Engineer: How does an antibody hold a β-sheet face where aromatic and aliphatic side chains lie among polar groups that need new partners once water is displaced? That is the problem on large ribosomal subunit protein uL18, and the binder is an Fv.

The target is: MKSNDIKKKRRLRRKLSVRKEISGTPDKPRMTVTKSLKHIYAQIIDDEQGKTLAFASTLNKDVAEKVTPKTKKIEKSKLVGAAIAKAAIEKNIKKVAFDRNGYLYHGRIKALADAARENGLEF

The starting design is: VH: EVQLVESGGGLVQPGGSLRLSCAASGFIFRVPFMNWVRQAPGKGLEWVGQIKFEFHEYTTHYAESVKGRFTISRDDSKNSLYLQMNSLKTEDTAVYYCARSEPHIPPLTYWGQGTTVTVSS VL: DIVMTQTPLSLSVTPGQPASISCKSSQSLVDDKGLRYLNWVLQKPGQSPQRLIYEVSKRYSGVPDRFSGSGSGTDFTLKISRVEAEDVGVYYCMQSLSLLTFGQGTKLEIK

This is the structural model for those sequences.
Amino acid sequence: MKSNDIKKKRRLRRKLSVRKEISGTPDKPRMTVTKSLKHIYAQIIDDEQGKTLAFASTLNKDVAEKVTPKTKKIEKSKLVGAAIAKAAIEKNIKKVAFDRNGYLYHGRIKALADAARENGLEF
Amino acid sequence: EVQLVESGGGLVQPGGSLRLSCAASGFIFRVPFMNWVRQAPGKGLEWVGQIKFEFHEYTTHYAESVKGRFTISRDDSKNSLYLQMNSLKTEDTAVYYCARSEPHIPPLTYWGQGTTVTVSS
Amino acid sequence: DIVMTQTPLSLSVTPGQPASISCKSSQSLVDDKGLRYLNWVLQKPGQSPQRLIYEVSKRYSGVPDRFSGSGSGTDFTLKISRVEAEDVGVYYCMQSLSLLTFGQGTKLEIK
């Protein structure tokens, strides 16, 4: 198997493994992330009810107010991480199962997750 | 509690136009993808189209049977979803439902009561 | 477009007996993340459709455990272990991998 094929196979295996282990329950809901070129959001989900319990994004008013043209994407991700943690805690959600949504755990995803932990979420 | 209430249905002649509305409450409206689904008399369910939310630039998608004739829009400040139907045909006769989907959650988790559109000479 | 085909289109069942509904998709409903995008919806007489099962086999809150779903990437089954009078209605499978497509529906009636 060529090196490039090995890398593709490892990435697919990681995606499938994360998905199989993560399902949200009322006691430990699933937190997932979605990013685009300019924006990122986090969402906390009760999979059994099919319902979003908390949501934060770079487009939310409280996050957007803190962003300037000089604000880097990593810093925006930290603001979203703080915001989702605060929204969750206001709803008495402290523990979540983190679903990387197939993204690697670095960069903007890691920044969001670290900020969420710093602001009280356990995962 | 999540509530979706459709309105604006009625009798219209072929070639006419009609605008349906869906009023939403009990959830943060700016988060979901919103859908229209229809059911012709005595027939099954048919997905009509979807509009995404601000993060996705309100991108729309339509079933081929309505593409070019129907337009979905939303007003997040009024918690409202709309379906503009133009060039109506008799086969567009149906009960029209609005239904909520959310990203990363299975679709159509909550449905409205429906509003009836009859396209007849 | 992904075509969803249900069989049978109509089913009459004696109360207390099992029922089985088949749904076949024209292509695999498994994404590159391993999620399976097959859902079941029930429309009781005179009512709006309501959610029943997601991700092939997972019941929504409030759905009785006599309902079970199973399947592969293209072949899916909804089973009711003991049919009750409240189970009458039309059952739809629905794919959500690429936009949304419903099966034709299966009408369940009590003999």

Analyst: Every structure and outcome here is computed, with effects judged from a model's assessment of the interface and nothing measured in a lab. Numbering runs sequentially along each chain. H: and L: mark the binder's heavy and light chains, and target residues have no prefix.

At the start, H:F53 and H:F55 in CDR-H2 rest against the patch around Y41. CDR-H3 crosses the sheet from T34 to T52, while the light chain meets the loop from D47 to Q49.

Engineer: What does H:P103->S do in CDR-H3?

Analyst: By the model, it makes binding more likely, so this design becomes the current lead. Proline's backbone hydrogen bonds to Q43, whereas serine only grazes R30, Q43 and I45. The pose shifts: H:E102 takes up a backbone bond to Q43 and meets I45, H:H56 bonds to Y41, and H:H104 leaves R30, T32 and T34. A more flexible backbone may permit this rearrangement.

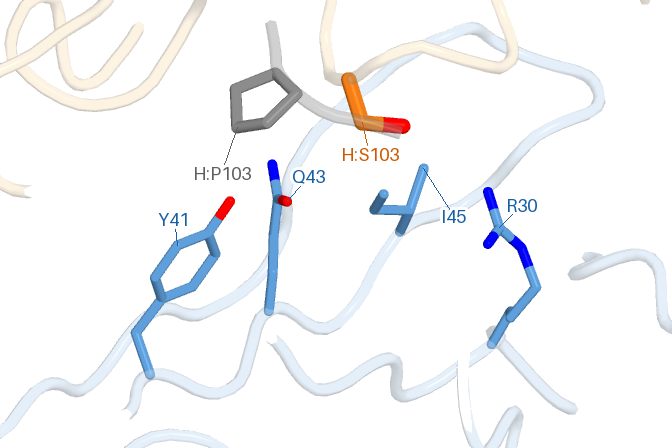
H:P103->S is shown with the old side chain gray, the new one orange, and target residues R30, Y41, Q43 and I45 blue. Dashes in these pictures mark polar contacts in a single prediction; some don't hold up in repeat predictions, and the text doesn't count them.

Engineer: And H:T109->S, further along that loop?

Analyst: The model rates it less likely to bind, so threonine stays. Either residue touches G50 and bonds to its backbone. Elsewhere, though, H:R100 loses its bond to G50, H:E102 leaves I45 and H:P106 leaves D47. Threonine's extra methyl may help hold the loop's shape.

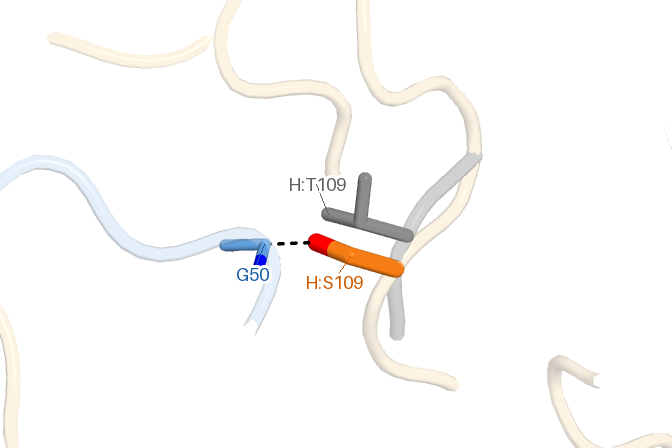
H:T109->S is shown beside target G50.

Engineer: What about H:P106->N?

Analyst: Binding is predicted to be less likely, and the mutation is dropped. This CDR-H3 proline rests against D47, while asparagine merely brushes R30, I45 and D47. The bonds from H:H56 to Y41 and H:I105 to R30 also go, suggesting that the rigid ring positions other residues.

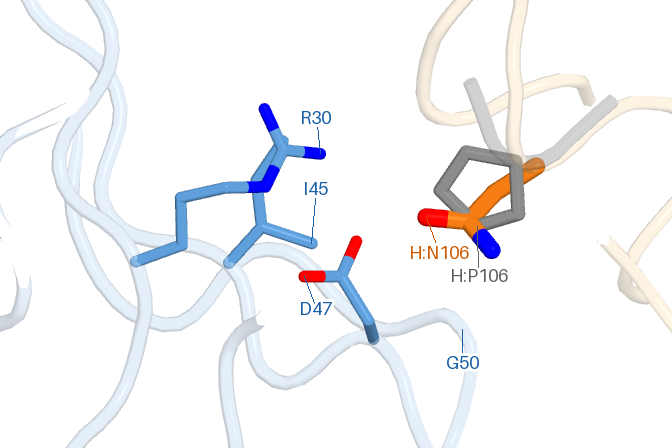
H:P106->N appears with target R30, I45, D47 and G50.

Engineer: How does H:F53->M/L:D31->N fare?

Analyst: It is about as likely to bind, by the model, and the current lead stands. Methionine covers Y41 and F55 as phenylalanine does, so a flexible hydrophobic chain seems able to replace the ring. Neither residue at L:31, in CDR-L1, keeps a steady hold on the target.

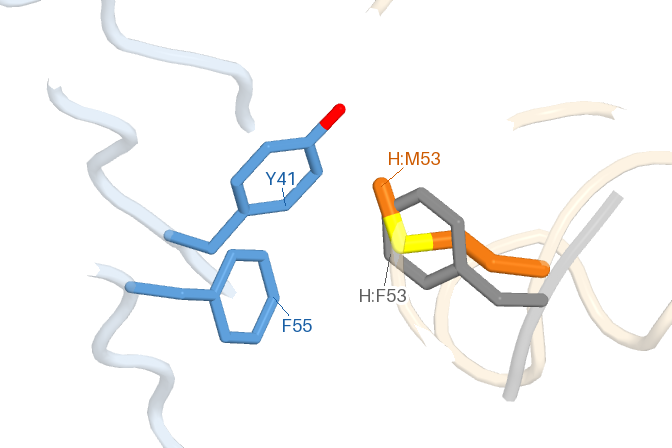
H:F53->M is shown against target Y41 and F55.

Engineer: What happens with H:S103->P/H:H104->N?

Analyst: This design is more likely to bind, the model says, and becomes the current lead. The restored proline regains its backbone bond to Q43 and lies against Y41. Where histidine has no stable contact, asparagine touches T32, bonds to T34 and Q43, and reaches R30 through its backbone. H:I105 also settles onto I45, G50 and K51.

The design now differs from the start only by H:H104->N, so with proline present, asparagine is favored over histidine. Its compact amide, both donor and acceptor, plausibly fits this polar patch better.

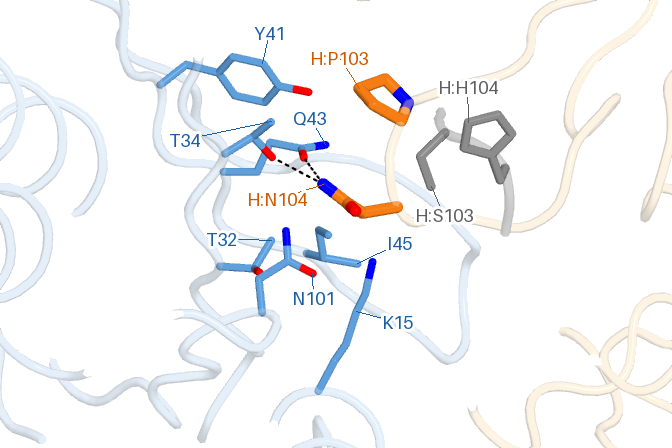
H:S103->P/H:H104->N is shown with the old binder laid onto the new pose, among target K15, T32, T34, Y41, Q43, I45 and N101.

Engineer: What does H:N104->V give?

Analyst: A design far less likely to bind, by the model, so asparagine stays. No reliable pose emerges to inspect. Valine is similar in size, but its side chain cannot hydrogen bond to T34 or Q43, which may leave them without partners.

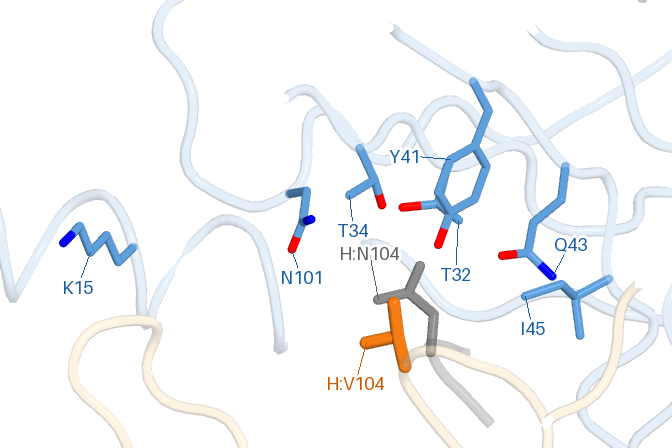
H:N104->V appears with target K15, T32, T34, Y41, Q43, I45 and N101.

Engineer: And H:V31->E/H:I105->Y?

Analyst: The model makes binding much less likely, and neither mutation is kept. In the current lead, H:V31 in CDR-H1 touches F55, and H:I105 fits against I45, G50 and K51. The variant cannot be placed with confidence. A charge beside F55 or a bulky ring beside I45 could be responsible, but the pair does not separate them.

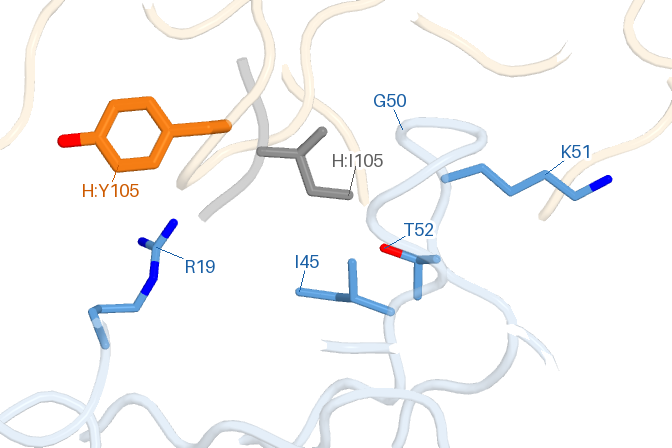
H:I105->Y is laid onto the earlier design's pose, near target R19, I45, G50, K51 and T52.

Engineer: What about L:Y54->K, in the framework?

Analyst: The predicted likelihood of binding is essentially unchanged, so tyrosine remains. Here it only skims D47 and E48, while lysine bonds to the backbone of D47. A positive charge seems suited to this acidic loop, yet brings no evident gain.

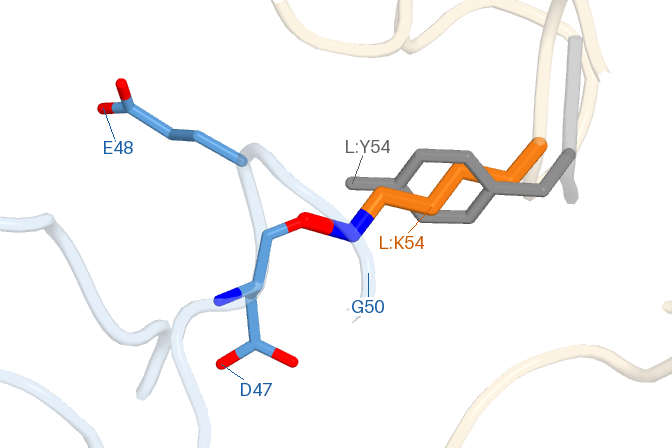
L:Y54->K is shown beside target D47, E48 and G50.

Engineer: Back in CDR-H3, how does H:R100->D/H:P103->F do?

Analyst: It is far less likely to bind, according to the model, and is set aside. H:R100 has only a glancing contact with K51, while H:P103 engages Y41 and Q43. With no trustworthy pose for the variant, the cause is uncertain: phenylalanine may crowd the sheet, or the charge reversal may disturb the loop.

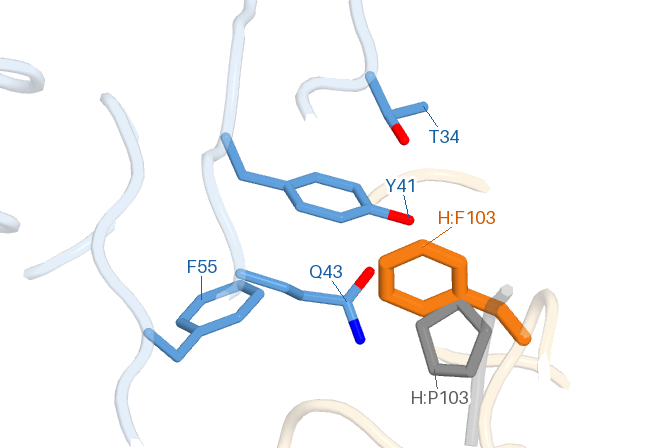
H:P103->F is overlaid on the earlier design's pose, with target T34, Y41, Q43 and F55.

Engineer: What comes of H:F53->M/H:P107->R?

Analyst: Binding becomes more likely in the model, and both mutations enter the current lead. Methionine again covers Y41 and F55. H:P107 has no lasting target contact, but arginine reaches from CDR-H3 to bond with the backbone of D47. H:V31 also gains T52, and H:Y110 gains K51. The earlier neutral result with methionine points toward arginine, though no design tests it alone against the current lead.

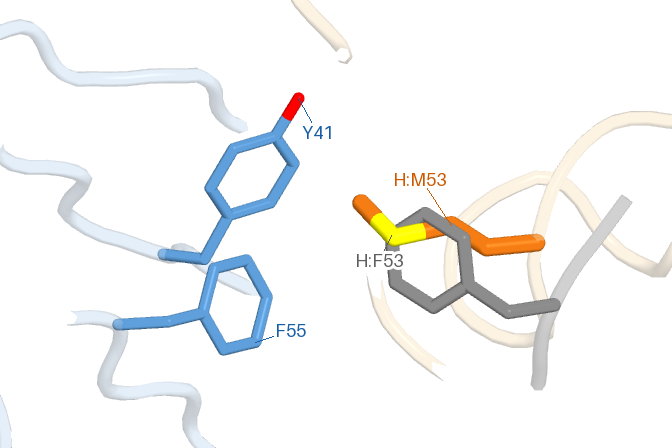
H:F53->M appears beside target Y41 and F55.

Engineer: And L:Y54->N?

Analyst: The model finds it far less likely to bind, so tyrosine is retained. In the current lead, L:Y54 now lies against D47 and E48 and bonds to the D47 backbone. Asparagine holds neither, and heavy-chain packing on Y41 and K51 is also reduced. Since the long lysine is tolerated in an earlier design, reach may matter more than aromaticity.

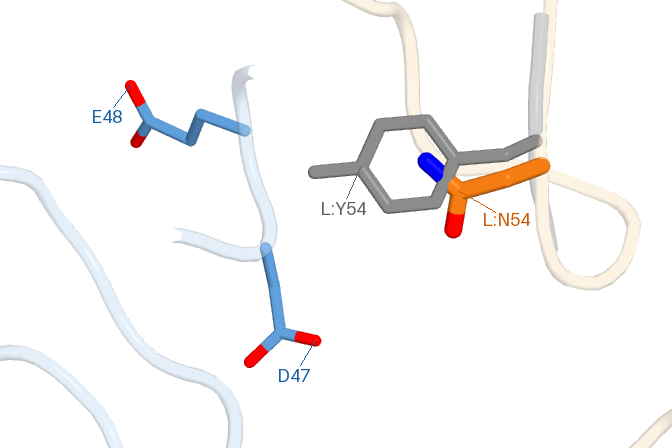
L:Y54->N is shown with target D47 and E48.

Engineer: What is the effect of H:E102->F/L:Y37->F?

Analyst: The pair is predicted to make binding less likely and is not carried forward. At H:102, phenylalanine trades glutamate's hydrogen bond to T52 for packing against K51 and T52, possibly a poor exchange. L:37 in CDR-L1 has no steady target contact either way, but an indirect effect remains possible.

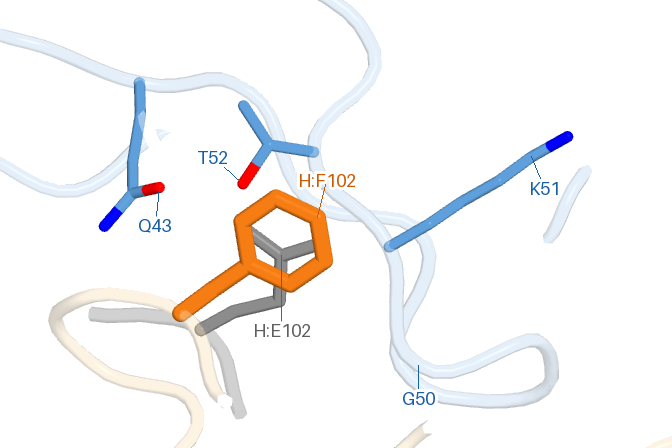
H:E102->F appears among target Q43, G50, K51 and T52.

Engineer: How about H:M53->F/H:N104->H?

Analyst: By the model, that is much less likely to bind, and the current lead holds. Phenylalanine keeps the packing on Y41 and F55. Histidine keeps R30, T32 and T34, but lacks the bonds asparagine now makes to Q43 and N101. That loss is the likelier cause, given the earlier comparisons, although both positions change together.

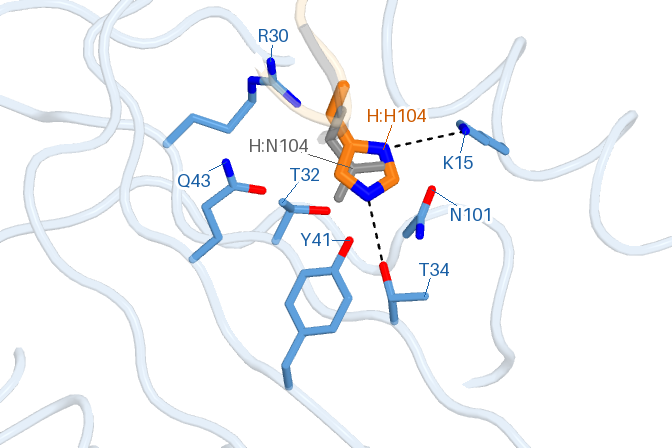
H:N104->H is shown with target K15, R30, T32, T34, Y41, Q43 and N101.

Engineer: What does H:I105->V do?

Analyst: It yields a design the model considers more likely to bind, which becomes the current lead. Valine keeps I45 but gives up G50 and K51, and H:P103 loses its packing on Y41. The contacts do not explain the gain.

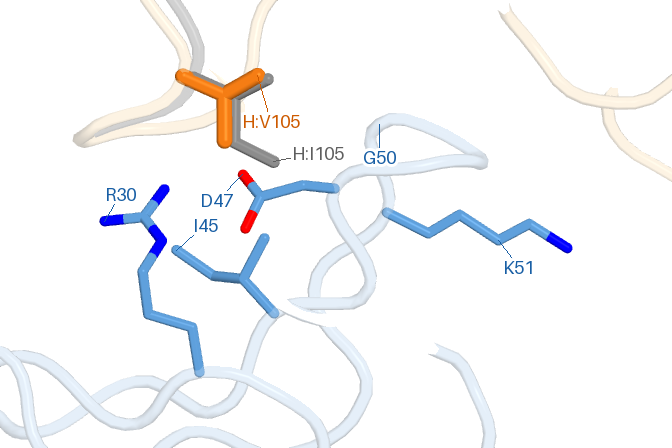
H:I105->V appears near target R30, I45, D47, G50 and K51.

Engineer: And H:V31->P/H:N104->H?

Analyst: Binding is far less likely, by the model, so both are discarded. Proline loses valine's contacts with T52 and F55, and histidine again misses Q43 and N101. The pose shifts, with H:E102 leaving K51, H:T109 leaving G50 and H:Y110 losing its bond to Q49. Either mutation could contribute.

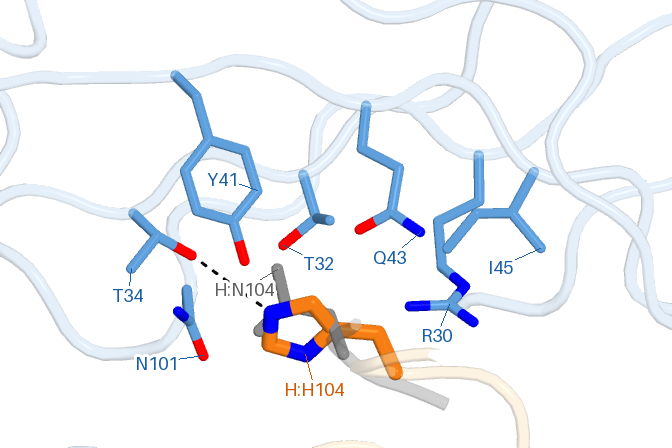
H:N104->H is shown among target R30, T32, T34, Y41, Q43, I45 and N101.

Engineer: Which design comes out best overall?

Analyst: The one carrying H:F53->M/H:H104->N/H:I105->V/H:P107->R. The model places it confidently and finds it far more likely to bind than the start.

Its sequence is: VH: EVQLVESGGGLVQPGGSLRLSCAASGFIFRVPFMNWVRQAPGKGLEWVGQIKMEFHEYTTHYAESVKGRFTISRDDSKNSLYLQMNSLKTEDTAVYYCARSEPNVPRLTYWGQGTTVTVSS VL: DIVMTQTPLSLSVTPGQPASISCKSSQSLVDDKGLRYLNWVLQKPGQSPQRLIYEVSKRYSGVPDRFSGSGSGTDFTLKISRVEAEDVGVYYCMQSLSLLTFGQGTKLEIK

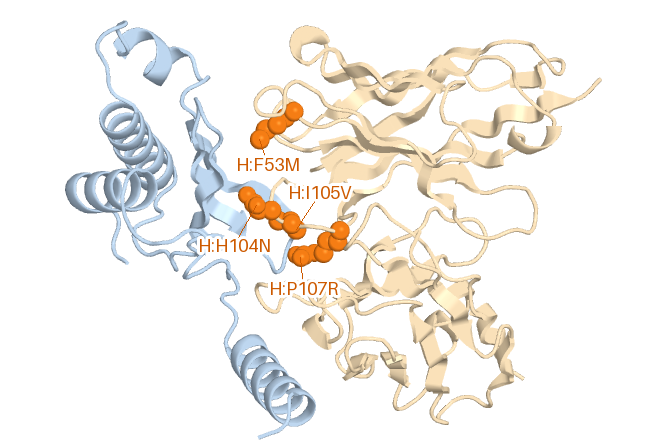
The whole final complex shows the target in pale blue, the binder in pale orange, and side chains that differ from the start as orange spheres.

Engineer: So what does this target want from a binder?

Analyst: The predictions favor a compact amide at H:104, bonding to T34, Q43 and N101. Around it they favor hydrophobic cover: valine at H:105 on I45, methionine or phenylalanine at H:53 on Y41 and F55, and H:V31 on T52 and F55. H:F55 lies broadly against the patch around H39 and Y41, though no mutation tests it.

From D47 to T52, they favor hydrogen bonds to the target's backbone, supplied by the long side chains of H:R107, L:Y54 and H:E102. H:P106 and H:T109 appear to support the shape of CDR-H3.

They disfavor valine or histidine at H:104, asparagine at L:54 or H:106, and serine at H:109. Aromatic rings at H:102, H:103 or H:105, glutamate or proline at H:31, and aspartate at H:100 also warrant caution, though that evidence comes only from paired mutations.